# A minibinder on a β-strand of a Rieske domain protein

A leucine in one of the target's β-strands marks the middle of this site, offering a binder both a hydrophobic side chain to cover and a backbone to pair with. The target is a Rieske domain-containing protein from Actinomycetes, and the binder is a 63-residue minibinder.

Target sequence: MTVLDTVPVEGSADIAGPGWTAVCRLIDLAPERGAAALLDGTQVALVRLLDDRVLAVQQHDPFCDAHVLSRGIVGSRLVDGSDVPTIASPMYKQVFDLVTGRCLDRAGKDPVPGLDPDLRTWPVRVVDGTVLVGTDLLGTGGAP

Starting binder: SNYTEKDVKELKEFIKDVQGIDMSEEDIKKILESAEKAYEVLKRYGIEQLIATPNGRFVILIP

Backbone model:
Amino acid sequence: MTVLDTVPVEGSADIAGPGWTAVCRLIDLAPERGAAALLDGTQVALVRLLDDRVLAVQQHDPFCDAHVLSRGIVGSRLVDGSDVPTIASPMYKQVFDLVTGRCLDRAGKDPVPGLDPDLRTWPVRVVDGTVLVGTDLLGTGGAP
Amino acid sequence: SNYTEKDVKELKEFIKDVQGIDMSEEDIKKILESAEKAYEVLKRYGIEQLIATPNGRFVILIP
């Protein structure tokens, strides 16, 4: 049981570089489970896969208008002949592609009016056991 | 301290969204002030894991 780890990750500032924020160690994330992060005012769901890729999508679920996606069920779905990693909403079971943020299955519902069914994503790197999130996109709502 | 009133509101909303706990602003401020105070507050609320990195970008993780 860990109540709080304030981690001055030695060397994290050195490997982060401009535009990247050190968030946690890889070992802080349970495989095939989501974790919720608050990154400079933006809620982000981080997902560690069995192969130790880490993916980042918005916490906000546009189908229920709530910040719940880190509690979703991690899985995979065949898309154009390839398995893609997914997360299913804990509320209404919409299925999202964790790489692209695209909603793959609306589970018979539309998003809340005015909201995009697809999720924002952020780039993620794992360097020497440290999870880095590309933060030039935080708080800006920026494209690409 | 290195936090703003906006930081207090955002962390309070985050903890409510993730843990279902509507923590007081005074307690949120304690979390933002130091790891030791954060530990004491989180323990009182039964929050078992929170990873915070006090740097130039504010980061809180709830596994």
């Amino acid at each position: 049981m860990t109540v709080l780890d304030t981690v001055p990750v030695e060397g994290s500032a050195d490997i982060a570089g401009p535009g990247w924020t050190a968030v946690c160690r890889l070992i802080d994330l349970a495989p095939e489970r989501g974790a919720a992060a608050l990154l400079d005012g933006t809620q982000v769901a981080l997902v560690r896969l069995l192969d130790d890729r880490v993916l980042a999508v918005q916490q906000h679920d546009p189908f229920c208008d709530a910040h719940v996606l880190s509690r979703g069920i991690v899985g995979s779905r065949l898309v154009d002949g390839s398995d893609v990693p997914t997360i299913a909403s804990p509320m209404y079971k919409q299925v999202f592609d964790l790489v692209t943020g695209r909603c793959l299955d609306r589970a018979g519902k539309d998003p809340v009016p005015g909201l995009d069914p697809d999720l924002r994503t952020w780039p993620v790197r794992v360097v020497d056991g440290t999870v880095l999130v590309g933060t030039d996109l935080l708080g800006t709502g920026g494209a690409p | 301290s290195n936090y703003t009133e906006k930081d207090v509101k955002e962390l309070k909303e985050f903890i409510k969204d993730v843990q279902g706990i509507d923590m007081s602003e005074e307690d949120i401020k304690k979390i933002l002030e130091s790891a030791e105070k954060a530990y004491e507050v989180l323990k009182r609320y039964g929050i078992e894991q929170l990873i915070a990195t006090p740097n130039g970008r504010f980061v809180i993780l709830i596994p």

All structures and binding effects here are computed, so they are plausible estimates rather than measurements.

The leucine is target L38. In the starting design, binder strand 2 runs alongside it, with F58, I60 and I62 making backbone hydrogen bonds to target D40, L38 and A36, respectively. Binder helix 1 lays L11, F14 and V18 over the same stretch, while helix 3 and strand 1 lie toward the target's N-terminus and its D28. Each mutant is made from the working design, meaning the best design so far, and compared with it. All changes are in the binder.

## The loop between the strands

Our calculations indicate that T53H favors complex formation with the target. Binder T53, in the loop joining strands 1 and 2, grazes target V7, A22 and V23, and the histidine only brushes the last two. The pose shifts, however: binder E48 and R57 gain backbone hydrogen bonds to target T2 and D40, and binder F58 settles against target T21, while binder V59 leaves target V23. The benefit probably comes from this reseating more than from any contact of the ring. T53H is carried forward.

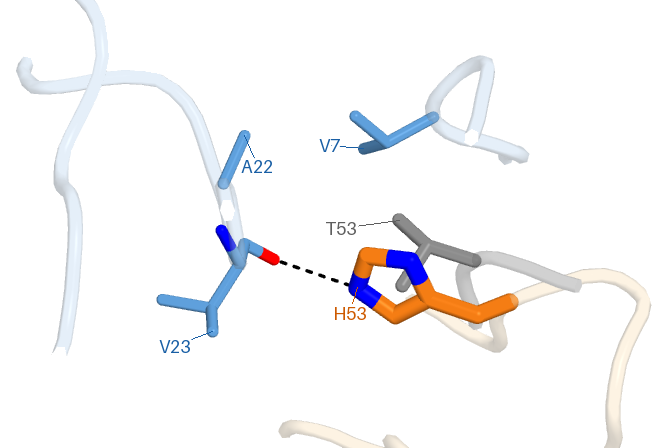
T53H beside target V7, A22 and V23, with the old side chain in gray, the new one in orange and target residues in blue. Dashes in these pictures mark polar contacts in a single prediction; the text counts only contacts that most of the models share.

## Helix 1 and the ends of strand 2

Relative to the working design, D17L makes the predicted interaction with the target much weaker. Binder D17, on helix 1, hydrogen-bonds to target Q43 and rests against target H67. Leucine has no side-chain oxygen to accept that bond and only skims both residues. A new contact between binder Y39 and target L4 does not compensate, which suggests that this polar patch needs a polar partner.

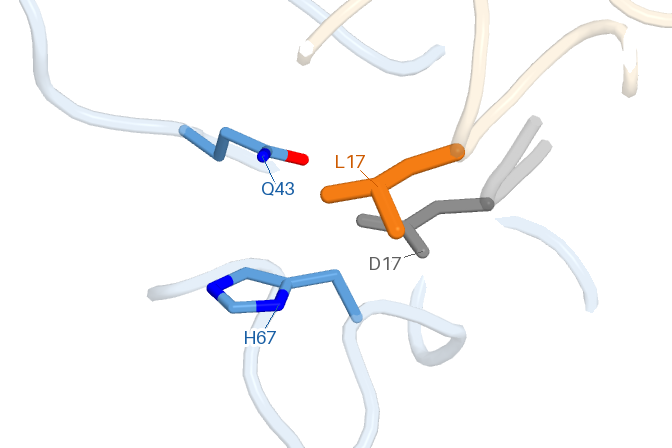
D17L with target Q43 and H67.

Together, F14M and F58Y render the binder far less potent at binding the target, as modelled. Binder F14, on helix 1, covers target A36, A37, L38 and Q43, while F58, on strand 2, lies against target T21 and L39. The mutant cannot be placed reliably, so there are no new contacts to compare. Either the flexible methionine or the added hydroxyl of tyrosine could be responsible, and neither is kept.

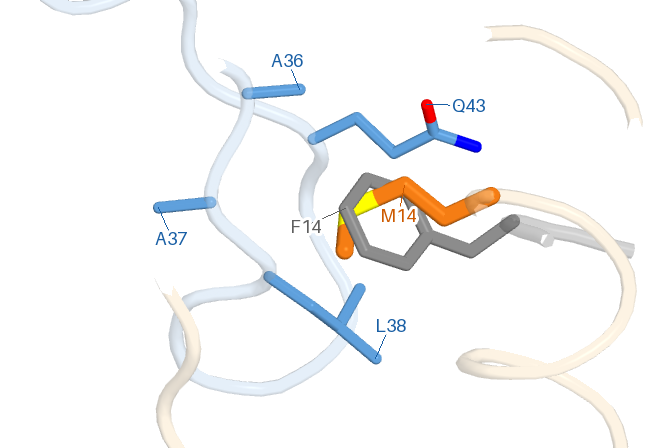
F14M with target A36, A37, L38 and Q43.

Predicted affinity for the target after P63I: about unchanged. The binder's last residue sits against target G34 and A35 as proline, whereas isoleucine makes only glancing contact with target S70 and R71. The terminal contact seems to contribute little, and the working design keeps P63.

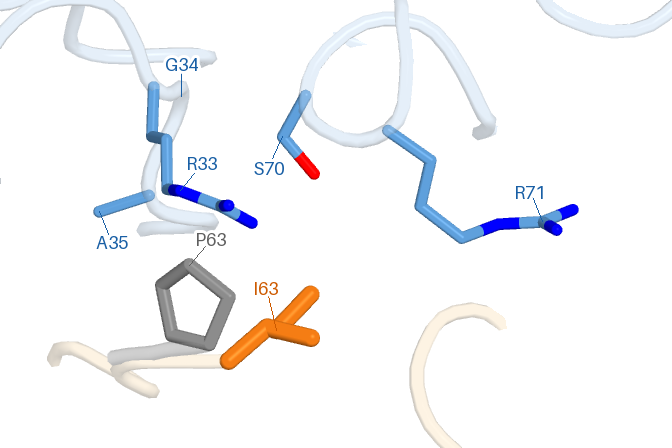
P63I among target R33, G34, A35, S70 and R71.

Our calculations indicate that F14I strongly disfavors complex formation. The phenylalanine ring spreads across target A36, A37, L38 and Q43, and with isoleucine no dependable binding arrangement emerges. Isoleucine is hydrophobic too, but it is shorter and β-branched, so it probably cannot cover the surface that a flat ring does.

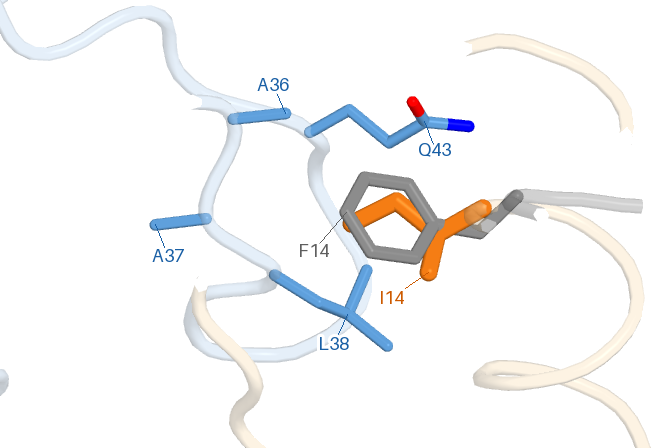
F14I beside target A36, A37, L38 and Q43.

Relative to the working design, F14Q with Q49T makes the computed interaction much weaker. Glutamine puts a polar amide where the ring meets the target's alanines and L38, while binder Q49, on strand 1, has only a faint contact with target T2 to lose. The mutant's position on the target is uncertain. Losing the ring is the likelier cause, given F14I, but this pair does not separate the two changes.

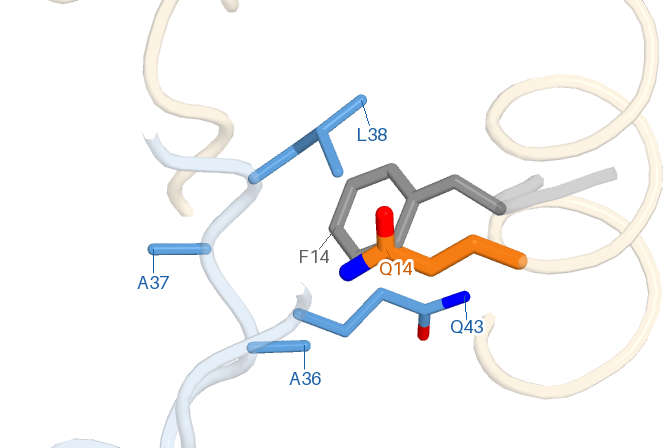
F14Q with target A36, A37, L38 and Q43.

## The faces of helices 1 and 3

E10N and Y39L together are predicted to render the binder more potent at binding the target. On helix 1, E10 only grazes target L38 and G41 in the working design, and the shorter, neutral asparagine fits against G41. On helix 3, binder Y39 leans on target V3, whereas the leucine lightly meets target L4 and T6. Binder D17 also gains a hydrogen bond to target H67, and binder E48 loses its backbone bond to target T2. Removing a negative charge near target D40 may help, but neither change can be credited alone. Both join the working design.

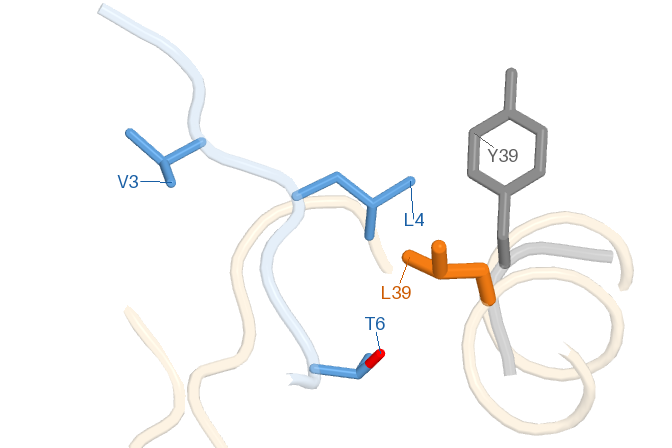
Y39L near target V3, L4 and T6.

Expected affinity after F14L: greatly reduced. Leucine keeps the contact with target Q43 but gives up those with A36, A37 and L38. Its neighbors on helix 1 loosen too, as N10 leaves target G41 and D17 loses its hydrogen bond to target H67. The ring appears to seat the helix as a whole, which a smaller aliphatic group does not manage.

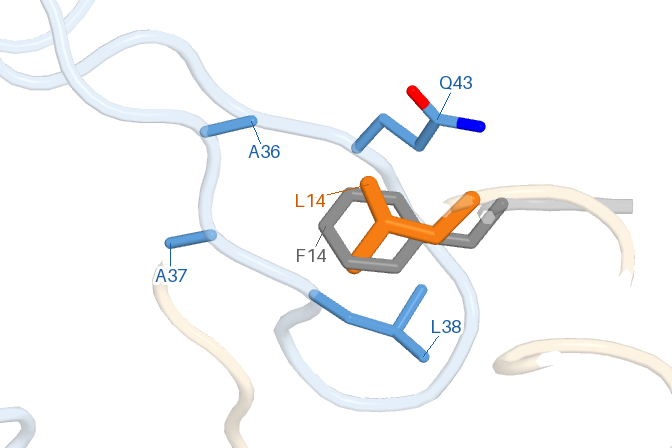
F14L against target A36, A37, L38 and Q43.

By our calculations, V18Y strongly disfavors complex formation. Binder V18, a turn along the helix from F14, rests on target A36. Tyrosine retains that contact and adds a backbone hydrogen bond with target R71, but binder D17 no longer lies snugly against target H67. The bulky ring may crowd the neighboring polar patch, at a cost that the extra bond does not repay.

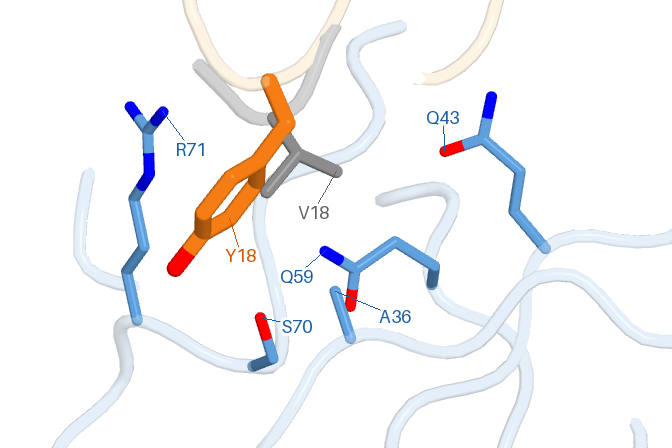
V18Y among target A36, Q43, Q59, S70 and R71.

## Strand 1 and the loop that follows

Relative to the working design, R57K makes the modelled interaction neither appreciably stronger nor weaker. At this stage binder R57, just before strand 2, holds target D40 through a backbone hydrogen bond. Lysine only skims target L38, L39 and D40, but binder E48 gains a backbone bond to target V3, and binder I51 meets target D5. The positive charge is conserved, and the gains and losses may cancel. R57 stays.

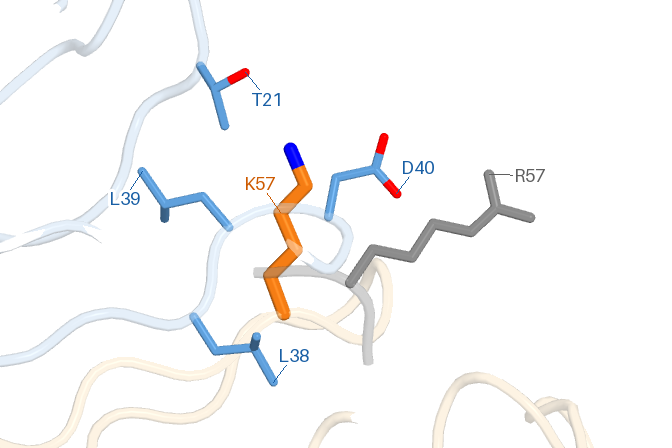
R57K with target T21, L38, L39 and D40.

Q49V is predicted to render the binder more potent. Neither side chain engages the target much: glutamine brushes target T2, and valine brushes target L4. The binder shifts, though, and its L61 comes to rest against target A37. Valine is well suited to β-strands, so it may steady strand 1 and improve the seating of strand 2 indirectly. Q49V is carried forward.

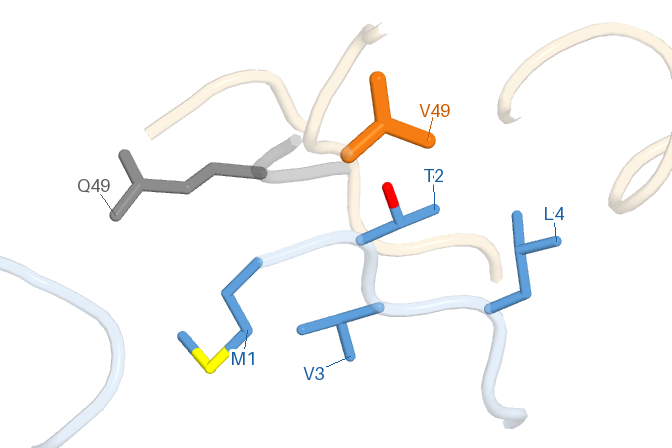
Q49V near target M1, T2, V3 and L4.

Computed affinity for the target after L50I: improved. Binder L50, also on strand 1, contacts target D28, and isoleucine keeps that contact while reaching target D5 and C24. The two side chains are the same size, so the gain probably lies in shape: branching closer to the backbone suits a strand and seems to fit this surface more closely. I50 enters the working design.

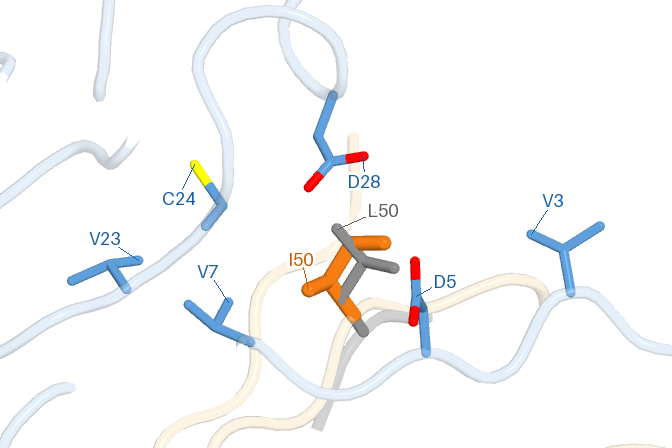
L50I among target V3, D5, V7, V23, C24 and D28.

Our calculations indicate that R57Y strongly disfavors complex formation. In the current working design, binder R57 forms a salt bridge with target D40 and hydrogen bonds to target T21 and T135. Tyrosine replaces these with simple packing against target L39 and D40. Since lysine is tolerated, although in an earlier pose, a positive charge near D40 looks like the important feature.

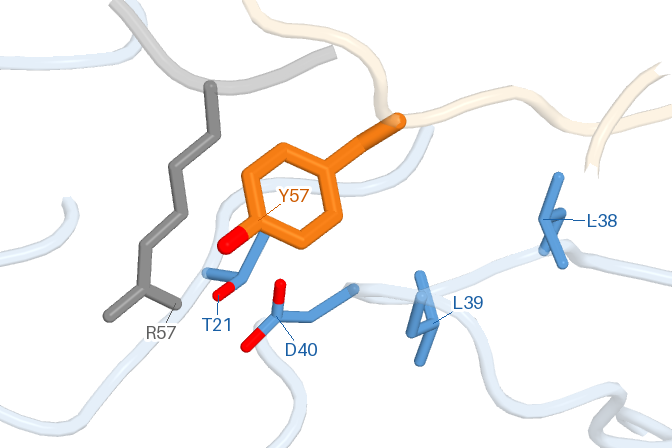
R57Y with target T21, L38, L39 and D40, the old binder overlaid on the new pose.

## Helix 3 and the strands near target C24

Relative to the working design, A38T makes the predicted interaction much weaker. Binder position 38, in helix 3, has no lasting contact with the target as either residue, so direct contacts do not explain the result. Elsewhere, binder I50 loses target C24 and binder L61 loses target V23. Threonine is larger and less favorable in a helix, and it may disturb the fold that supports the strands.

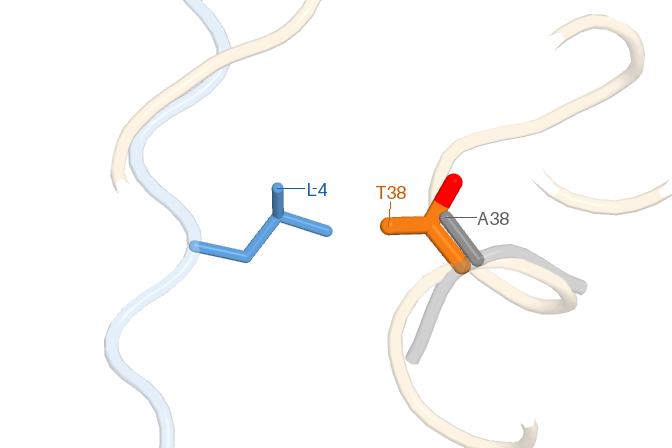
A38T with target L4.

L61F renders the binder far less potent in the predictions. Binder L61, on strand 2, nestles among target V23, C24, L29, A35 and A37. Phenylalanine loses A37 and reaches target D28 and L46. Meanwhile binder I50 leaves target C24, and binder R57 comes against target T135 but loses its salt bridge to target D40. The ring may be too large for this hydrophobic hollow, displacing the strands around it.

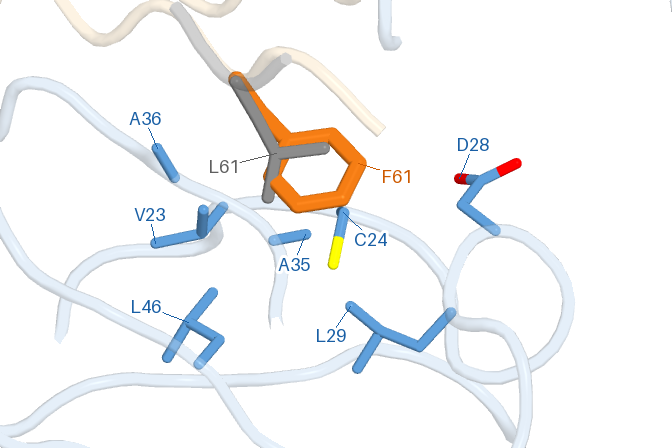
L61F among target V23, C24, D28, L29, A35, A36 and L46.

Modelled affinity after A52L: sharply reduced. Binder A52, on strand 1, lies just within reach of target V7, A22 and V23, whereas leucine grazes target L4, D5 and T6. Binder E48 gains a hydrogen bond to the backbone of target M1, but the R57 salt bridge breaks, and binder I50 and L61 lose target C24 and L29, respectively. As with L61F, added bulk seems to push the strands out of their seat.

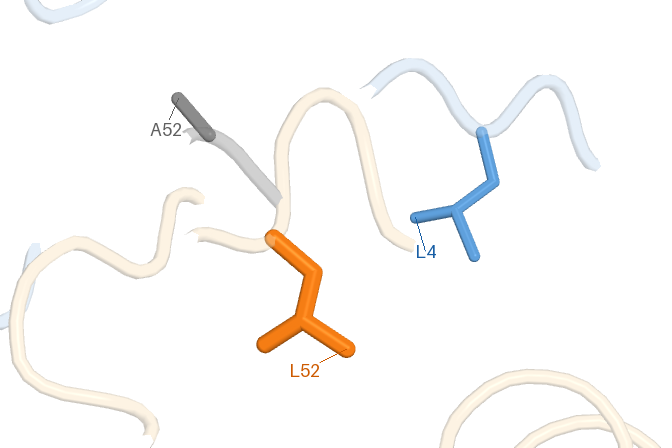
A52L near target L4, the old binder overlaid on the new pose.

## Around target Q43 and L38

Our calculations indicate that E13L is roughly neutral toward complex formation. Glutamate and leucine at this helix 1 position both make only slight contact with target Q43. Tolerance of such different side chains suggests a position on the rim of the interface. E13 is retained.

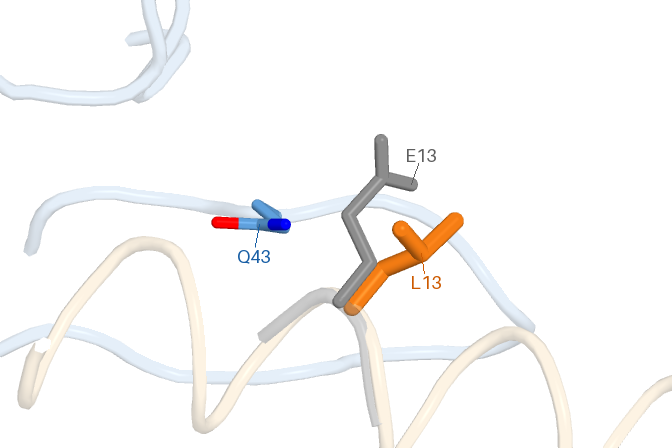
E13L beside target Q43.

Relative to the working design, F14H with K43D is expected to make the interaction much weaker. Binder F14 still covers target A36, A37, L38 and Q43 beforehand, and binder K43, on helix 3, just reaches target T2. The mutant yields no trustworthy model of the complex. Histidine's smaller, more polar ring may suit the patch poorly, in line with the other F14 replacements, but the charge reversal could also contribute.

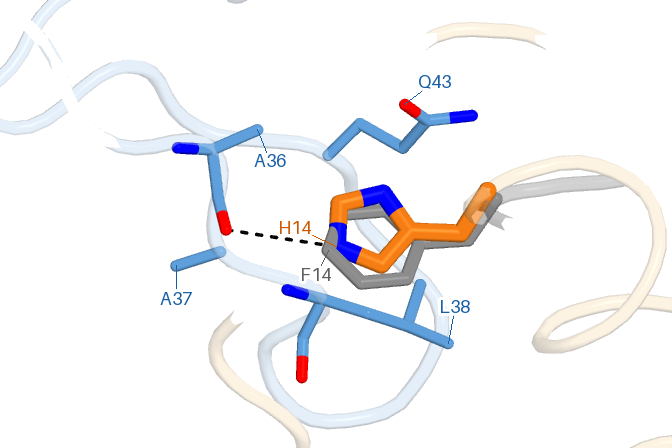
F14H with target A36, A37, L38 and Q43.

F58V is predicted to render the binder far less potent. In this pose, both phenylalanine and valine on strand 2 merely brush target L38, so the contacts leave the loss unexplained. The ring may instead support the binder's own fold. F58 stays.

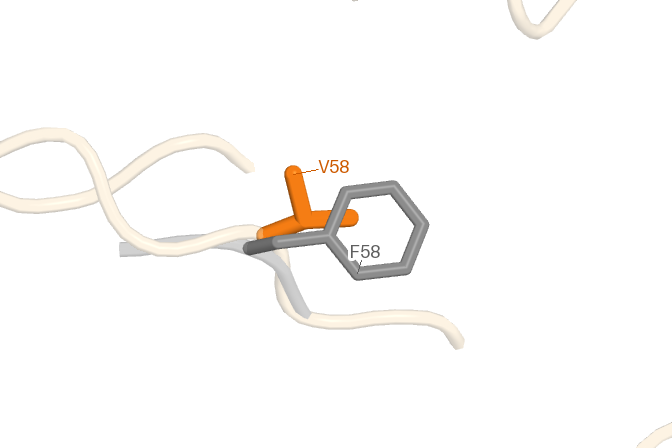
F58V, with no target residue near enough to be drawn.

## The whole interface

The best design overall carries E10N, Y39L, Q49V, L50I and T53H. It is predicted to bind far better than the starting design, and its interface is modelled with confidence.

Final binder: SNYTEKDVKNLKEFIKDVQGIDMSEEDIKKILESAEKALEVLKRYGIEVIIAHPNGRFVILIP

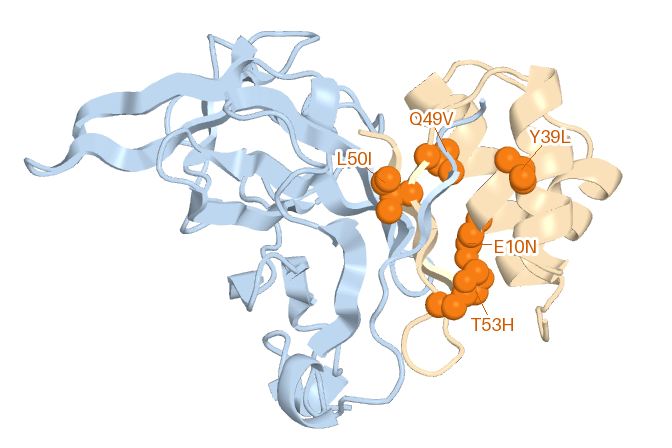
The final complex, with the target in pale blue, the binder in pale orange and side chains that differ from the start as orange spheres.

The predictions favor a binder that pairs a strand with the target's backbone, here through I60 and I62 at target L38 and A36, and covers the adjoining surface with a helix. On that helix they favor phenylalanine at 14, flanked by L11 and a compact V18, with a hydrogen-bonding aspartate at 17 for target Q43 and H67. The strands do best with medium-sized hydrophobic residues: I50 near target C24, V59 against target V23 and L39, and L61 in the hollow beside them. A positive side chain at binder position 57 suits target D40.

Binder V49 and H53 seem to help through the pose, N10 and L39 are supported only as a pair, and positions 13 and 63 tolerate the changes tried. The predictions argue against replacing binder F14, making position 17 hydrophobic, putting tyrosine at 57, shrinking F58, or adding bulk at 18, 38, 52 or 61, even where the larger side chain finds new contacts.